Engineer: The target is an E2 ubiquitin-conjugating enzyme from Stramenopiles: MSVLQRIARELRKLATSPLDGINVIVNEEDLTDIQAEIAGPAQTPYEGGVFRCKLVLSNDFPNTPPRGFFLTKIFHPNVSANGDICVNTLKRDWDASLGMSHILQVIRCLLIIPFPESALNEDASKLFLESYDDYFKRARLMTSIHAMRKCAAGSGSSSSSREIAIETKEKENASGGADASMTSRPAVKPKLTKKKSERKKNLKRL

The starting design is a 76-residue minibinder: GESEEERRRRLNRLSRYLLRQALRYIRRQGGGDSEEAREIRRMLRENAPFSEYARLPRLFYRMVRNATLRRQRRQQ

Computed backbone of the complex, before any changes:
Amino acid sequence: MSVLQRIARELRKLATSPLDGINVIVNEEDLTDIQAEIAGPAQTPYEGGVFRCKLVLSNDFPNTPPRGFFLTKIFHPNVSANGDICVNTLKRDWDASLGMSHILQVIRCLLIIPFPESALNEDASKLFLESYDDYFKRARLMTSIHAMRKCAAGSGSSSSSREIAIETKEKENASGGADASMTSRPAVKPKLTKKKSERKKNLKRL
Amino acid sequence: GESEEERRRRLNRLSRYLLRQALRYIRRQGGGDSEEAREIRRMLRENAPFSEYARLPRLFYRMVRNATLRRQRRQQ
């Protein structure tokens, strides 16, 4: 099977069974241009943010893992200033059968559990280890600056759409859920909650 | 200045916080009965020091790897 045929198969699988918190973006004119939007996980400084990333396939794909890059700026121990994502643990556990969905999930998991001993951002790693509260605040600030959607007029996702009980057969191609949950939540409207105040209190205790 | 003892205690508290976050995530993915979840619960129960934190990313990535392979089998 050619690399292009494998990419197409993997993209089809991602469309029919979407990943939680990950919206894959397909470039129909270049299937090797693989990008995704990753929702910041709950209870992380990235919560409420949407982070665009791209995967760069090696010449030896799938025998070696893709490289990952964040296109959205992020303050994180394993992400360089240029957006390079640390791949050392990815290479150790990589298997040619895993594919792009595994890499995208690992990238999202890295937002939950950083690996500061293999840092690409020394400032972030140092803060993580020396003052987690300050790391959290700075990562939260960077999320608010770079990863929150602007109030854009053109975010109209559906054309006409009220959910009408339509009898026409729906193509089940996009009903996986993760894509919809990503797009429908974090960008709509910022909102102060009592929960955030209590989390600030809890972080002070750490 | 923070003393070495204070640093060690602070890092151990951070480790416990991160272990709880990892366990919460694993449970949301349906892996609450996995070997990875059991190891994390063991680390919490035994008050594992921050020096064992280096194992957490590997456990997490192994859980993700196993979930990926299981998902692929269902799609065949």
């Amino acid at each position: 099977m050619s690399v292009l045929q494998r990419i197409a198969r993997e993209l089809r699988k991602l469309a029919t069974s979407p990943l939680d918190g990950i919206n894959v973006i397909v470039n129909e004119e270049d299937l090797t241009d693989i990008q995704a939007e990753i929702a910041g996980p709950a209870q992380t400084p990235y919560e409420g943010g949407v982070f665009r990333c791209k995967l760069v396939l090696s010449n030896d794909f799938p025998n070696t893992p893709p490289r990952g890059f964040f296109l959205t700026k992020i303050f994180h121990p394993n992400v360089s200033a240029n957006g390079d994502i640390c791949v050392n643990t990815l290479k150790r556990d990589w298997d040619a059968s895993l594919g792009m969905s595994h890499i995208l999930q690992v990238i999202r998991c890295l937002l939950i559990i950083p690996f500061p001993e293999s840092a690409l951002n020394e400032d972030a790693s140092k803060l993580f280890l020396e003052s987690y509260d300050d790391y959290f605040k700075r990562a939260r600030l960077m999320t608010s600056i770079h990863a929150m959607r602007k109030c854009a007029a053109g975010s109209g996702s559906s054309s006409s759409s009220r959910e009408i009980a339509i009898e026409t057969k729906e193509k089940e191609n996009a009903s996986g859920g993760a894509d919809a949950s990503m797009t429908s939540r974090p960008a709509v409207k910022p909102k102060l909650t009592k929960k955030k105040s209590e989390r600030k209190k809890n972080l002070k205790r750490l | 200045g923070e003393s070495e003892e204070e640093r060690r205690r602070r890092l151990n508290r951070l480790s416990r916080y991160l272990l709880r976050q990892a366990l919460r995530y694993i449970r949301r993915q349906g892996g609450g009965d996995s070997e990875e979840a059991r190891e994390i619960r063991r680390m919490l129960r035994e008050n594992a020091p921050f020096s064992e934190y280096a194992r957490l990313p590997r456990l997490f990535y192994r859980m993700v790897r196993n979930a990926t392979l299981r998902r692929q089998r269902r799609q065949q």

Where does it sit?

Analyst: Its first and third helices cover a largely hydrophobic surface around target C109, I112 and I113, reaching F128 and Y132 on one side and L98 on the other. Every structure and binding change here is a computational prediction, not an observation. Each variant is compared with the parent, the best design so far.

Engineer: Is R10K with R71Q harmful or helpful?

Analyst: Harmful, the predictions say. Binder R10 hydrogen-bonds to the backbone of target L129 and E130, and R71 to target S17. Neither replacement keeps a steady contact, perhaps for lack of arginine's reach, but their effects can't be separated.

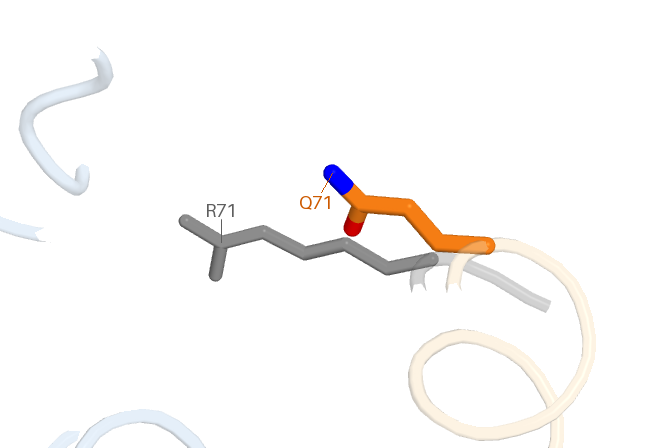
R71Q, with the old binder laid onto the new pose; old side chains are gray, new ones orange and target residues blue, though none is near enough to draw here. Each close-up shows one of several predicted models, with close polar atoms joined by dashes; only those that persist from model to model count as bonds in the text.

Engineer: Does the L18A, F50L variant bind better or worse than the parent?

Analyst: Worse; predicted binding drops sharply. Binder L18 packs against target I113 and F128, whereas alanine only grazes I112 and I113. Leucine at 50 loses phenylalanine's contact with target L129. Shrinking both probably leaves hydrophobic surface uncovered.

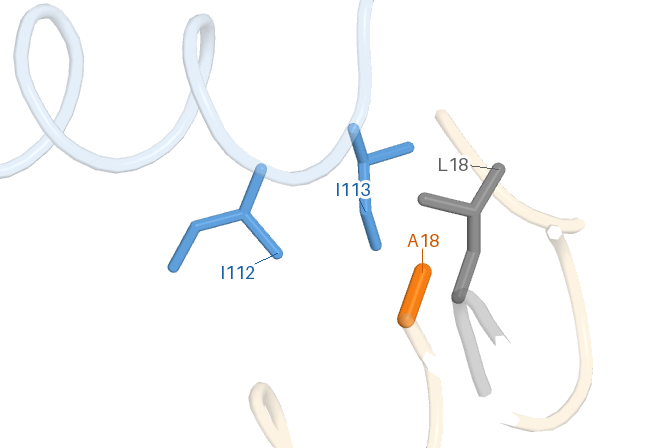
L18A beside target I112 and I113, with the old binder laid onto the new pose.

Engineer: Might L14F with Y61K be expected to bind more poorly?

Analyst: Yes, much poorer binding is expected. In the parent, binder L14 rests on target Y132, and Y61 on target T89 and V106. The variant has no reliable pose, so crowding by phenylalanine or a charge replacing Y61's ring are only guesses.

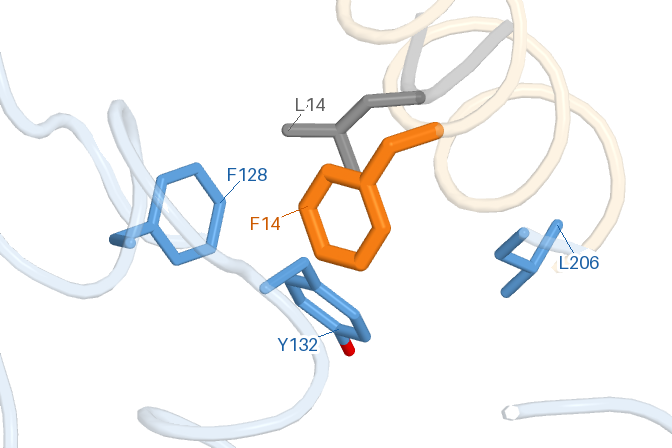
L14F laid onto the parent's pose, near target F128, Y132 and L206.

Engineer: Do R13P, P57I and F60Y together hurt binding?

Analyst: Yes, badly, in the prediction. Binder R13 hardly meets the target, but P57 lies against target I113 and F115, and F60 against C109, I112 and I113. No dependable pose emerges. Proline could disrupt the first helix, or tyrosine could bury an unpaired hydroxyl.

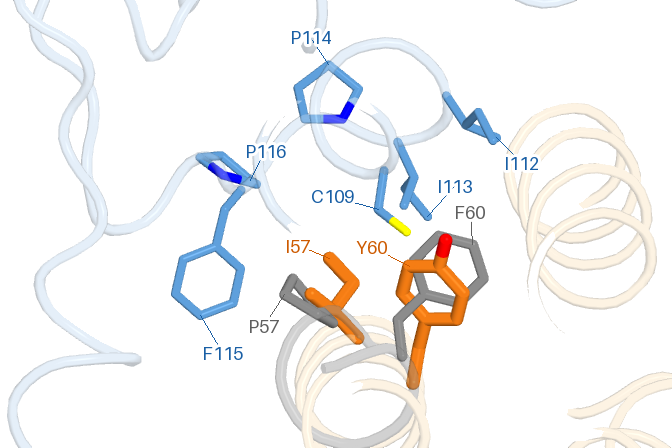
F60Y and P57I by target C109 and I112 through P116.

Engineer: Would the L18N, R65V variant bind less well than the parent?

Analyst: Yes, far less well, as modelled, and its placement is uncertain. Asparagine makes binder L18's hydrophobic position polar. Valine cannot reproduce R65's salt bridge to target D95 or its hydrogen bond to the D93 backbone. Either could matter.

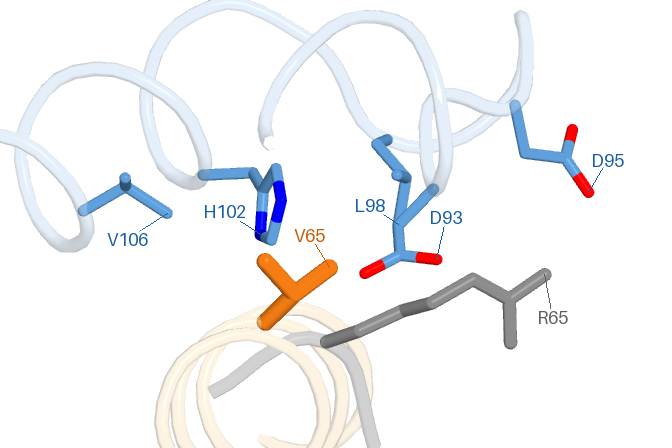
R65V laid onto the parent's pose, near target D93, D95, L98 and H102.

Engineer: Is the design a worse binder after A54S?

Analyst: No, it is predicted to bind about the same. Alanine brushes target F115 and E117, and serine only E117. Binder Y61 rearranges its contacts without net benefit. This edge position seems to accept either small side chain.

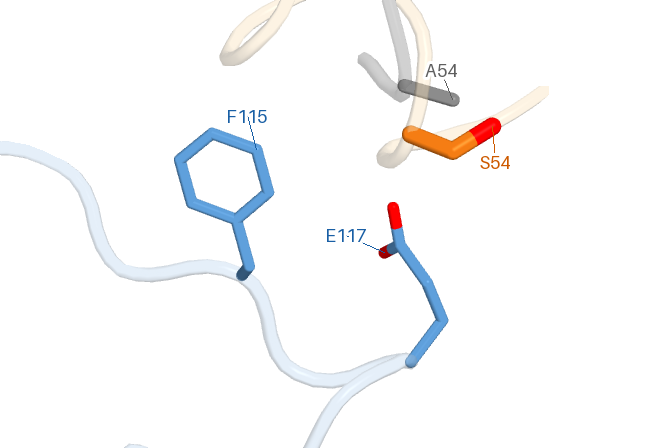
A54S near target F115 and E117.

Engineer: Is combining R10F, L18W and A54F harmful or helpful?

Analyst: Very harmful, computationally, with no credible pose. Phenylalanine cannot make binder R10's side-chain hydrogen bonds, and the other rings may overfill the spaces by target I113 and F115. All three variants that replace L18 fare much worse, though none changes it alone.

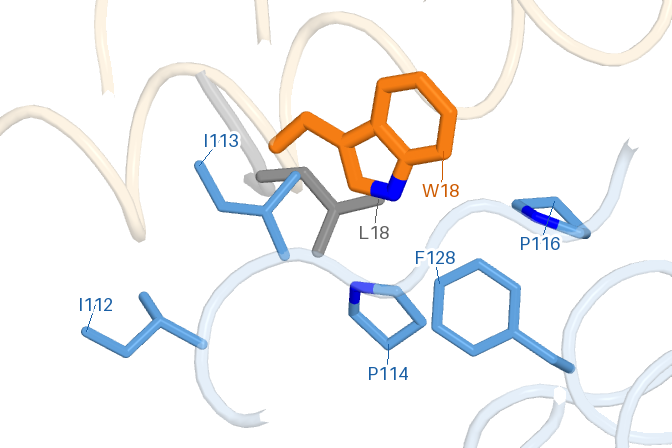
L18W among target I112, I113, P114, P116 and F128.

Engineer: I'm deciding whether to order F60M. Better or worse than the parent?

Analyst: Better; predicted binding improves, and this becomes the parent. Methionine in the binder's third helix keeps the packing on target C109 and I113 but gives up I112. Its flexibility may ease the fit, though the contacts don't explain the gain.

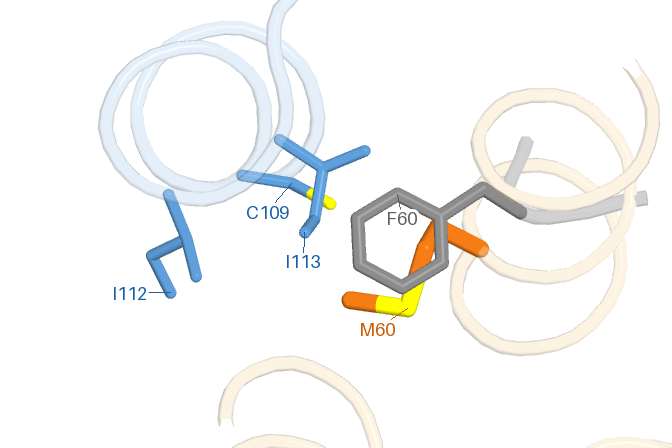
F60M against target C109, I112 and I113.

Engineer: Might L14R with R71V be expected to bind more poorly?

Analyst: Yes, far more poorly, by prediction. Binder R14 retains leucine's contact with target Y132 and adds a hydrogen bond to the F128 backbone, but V71 loses arginine's hold on target S17 and L19. The pose shifts, and binder Y17 leaves target Y132. A new hydrogen bond need not pay for disruption elsewhere.

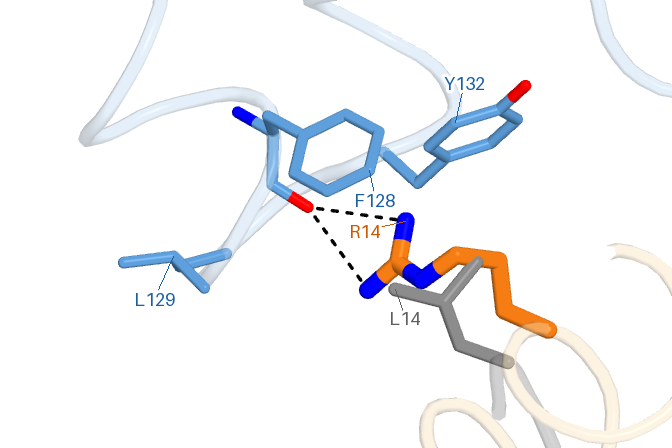
L14R beside target F128, L129 and Y132.

Engineer: Does R24Q with P57Q hurt binding?

Analyst: No, it is predicted to help, and both replacements carry forward. Binder position 24 loses its hydrogen bond to target Q43. Q57 keeps proline's packing on target I113 and F115 while adding hydrogen bonds to E117 and the P114 backbone. That plausibly drives the gain, although Q57 isn't tested alone.

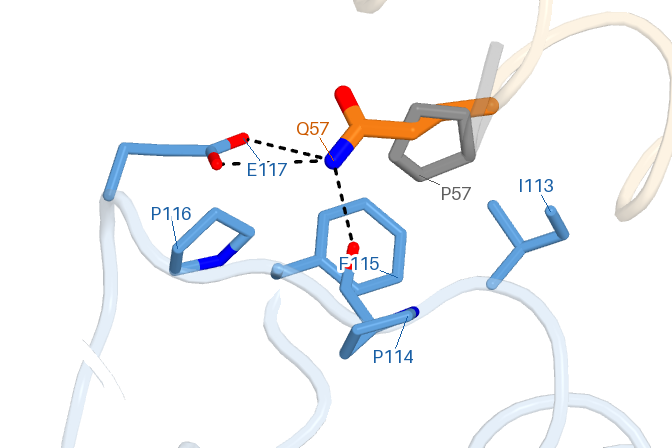
P57Q along target I113 through E117.

Engineer: Would L11W, Q57F and V64Y bind less well than the parent?

Analyst: Yes, much less well, the model suggests, and it finds no convincing pose. Binder L11 only skims target L129, while V64 packs on target Q105 and C109, where tyrosine may be too bulky. Phenylalanine cannot supply Q57's side-chain hydrogen bonds.

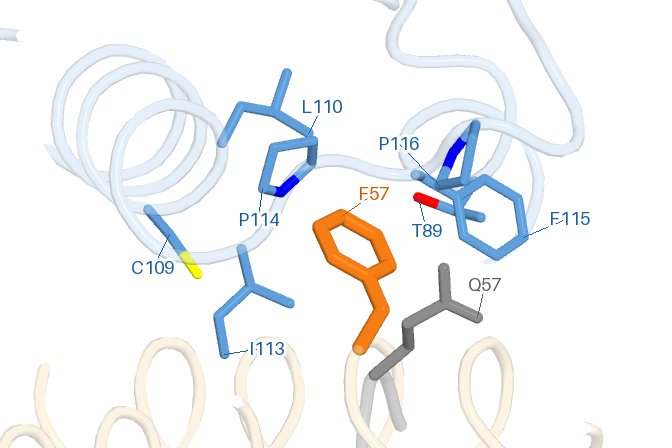
Q57F near target T89, C109, L110 and I113 through P116.

Engineer: Is the binder worse after R28K and Y53W?

Analyst: Yes, predicted binding is worse. Binder K28 forms a salt bridge with target D20, which arginine hardly touches. W53 keeps tyrosine's contacts with target I113 and P114 but loses P116. The pose moves and binder Q57 loses its hydrogen bonds, possibly because of the larger ring nearby.

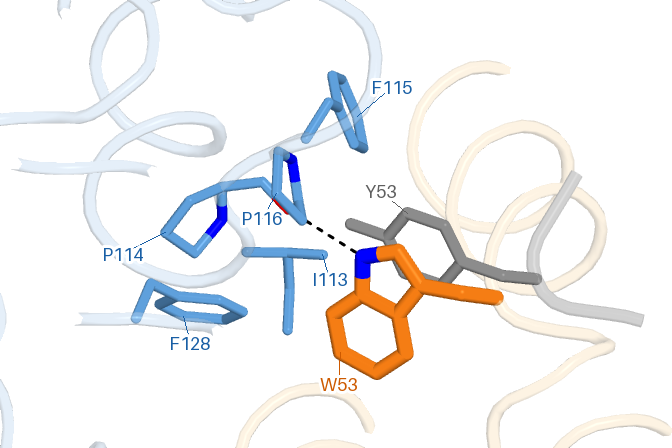
Y53W beside target I113 through P116 and F128.

Engineer: Are G1Q, R13A and Y25F together harmful or helpful?

Analyst: Neither, by prediction, so the parent stays. Binder positions 1 and 13 have no steady target contact before or after. F25 packs on target I112 as tyrosine does, suggesting the hydroxyl is dispensable.

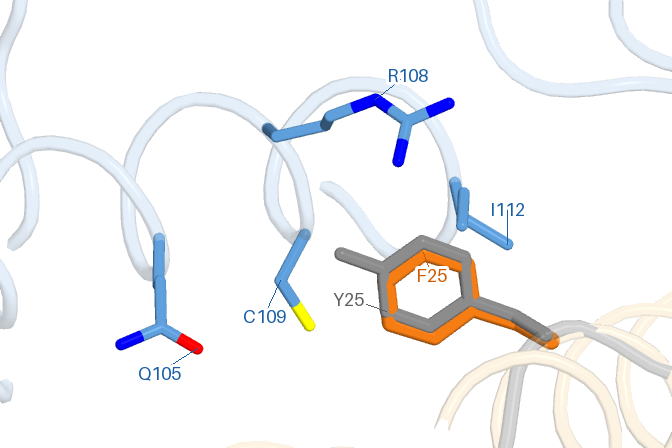
Y25F near target Q105, R108, C109 and I112.

Engineer: Does the L11I, R28M, Q29F variant bind better or worse?

Analyst: Worse; computed binding drops. Binder positions 11 and 28 barely meet the target either way. F29 trades glutamine's hydrogen bond to target D20 for packing on Q105. Removing a positive charge and a polar group near that aspartate may be the cost.

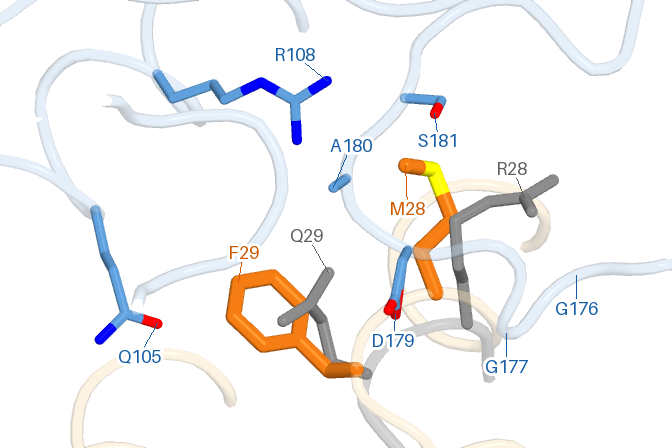
R28M and Q29F near target Q105 and R108.

Engineer: Might R10A with Q29H be expected to bind more poorly?

Analyst: No; binding should be similar, and neither is kept. Binder A10 loses arginine's bonds to target L129 and E130, and H29 rests against target D20 without glutamine's hydrogen bond. Binder Y61 gains contacts with target C109 and I113, which may compensate. R10 looks dispensable here, hinting that R71Q matters more in the first variant.

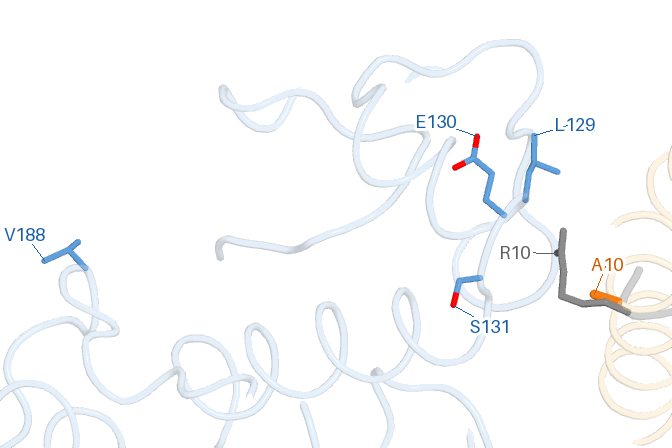
R10A near target L129, E130 and S131.

Engineer: Do S15F, Y17F and M60F hurt binding?

Analyst: No, they help in the prediction, and all are kept. Binder position 15 has no steady contact either way. F17 stays on target Y132 but loses tyrosine's hydrogen bond to the Q43 backbone, while binder Q21 now bonds to the backbone of target A42 and Q43. F60 regains target I112. Since F60M alone is favorable earlier, either the context matters or the other replacements outweigh this reversal.

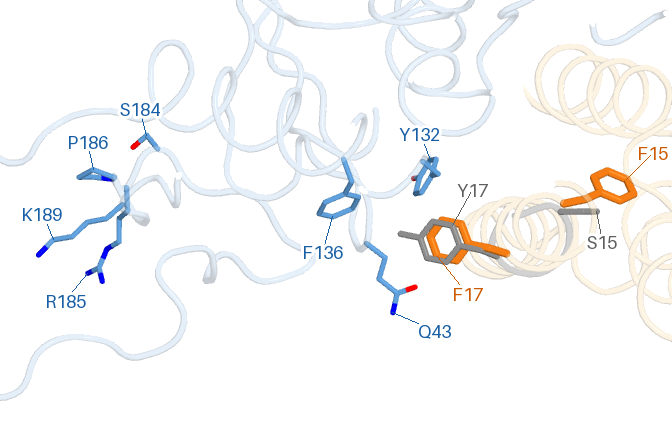
Y17F and S15F, with nearby target residues including Q43, Y132 and F136.

Engineer: Which design is best overall?

Analyst: That last variant: GESEEERRRRLNRLFRFLLRQALQYIRRQGGGDSEEAREIRRMLRENAPFSEYARLQRLFYRMVRNATLRRQRRQQ

It differs from the start by S15F, Y17F, R24Q and P57Q. Its predicted binding is far better, and its modelled interface is confident.

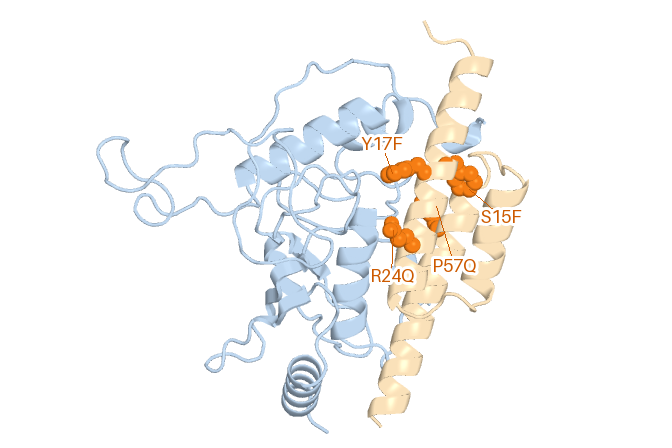
The final complex, with the target pale blue, the binder pale orange and side chains that differ from the start as orange spheres.

Engineer: What does this target want from a binder?

Analyst: The predictions favor well-fitted hydrophobic cover over target C109, I112, I113 and F128: binder L18, tyrosine or phenylalanine at 25, phenylalanine or methionine at 60, Y53, Y61 and a compact V64. Binder L14 and F17 cover target Y132, and F50 covers L129.

Around that core, they favor polar groups with partners: binder Q57 for target P114 and E117, Q21 for A42 and Q43, R28 for D20, R65 for D93 and R71 for S17. Binder positions 1 and 10 appear tolerant, as do alanine at 13 and serine at 54.

They argue against shrinking L18 or making it polar, larger rings at 18, 53 or 64, proline within the first helix, and replacing R65 or R71. Those warnings all come from combined replacements, so each is an inference.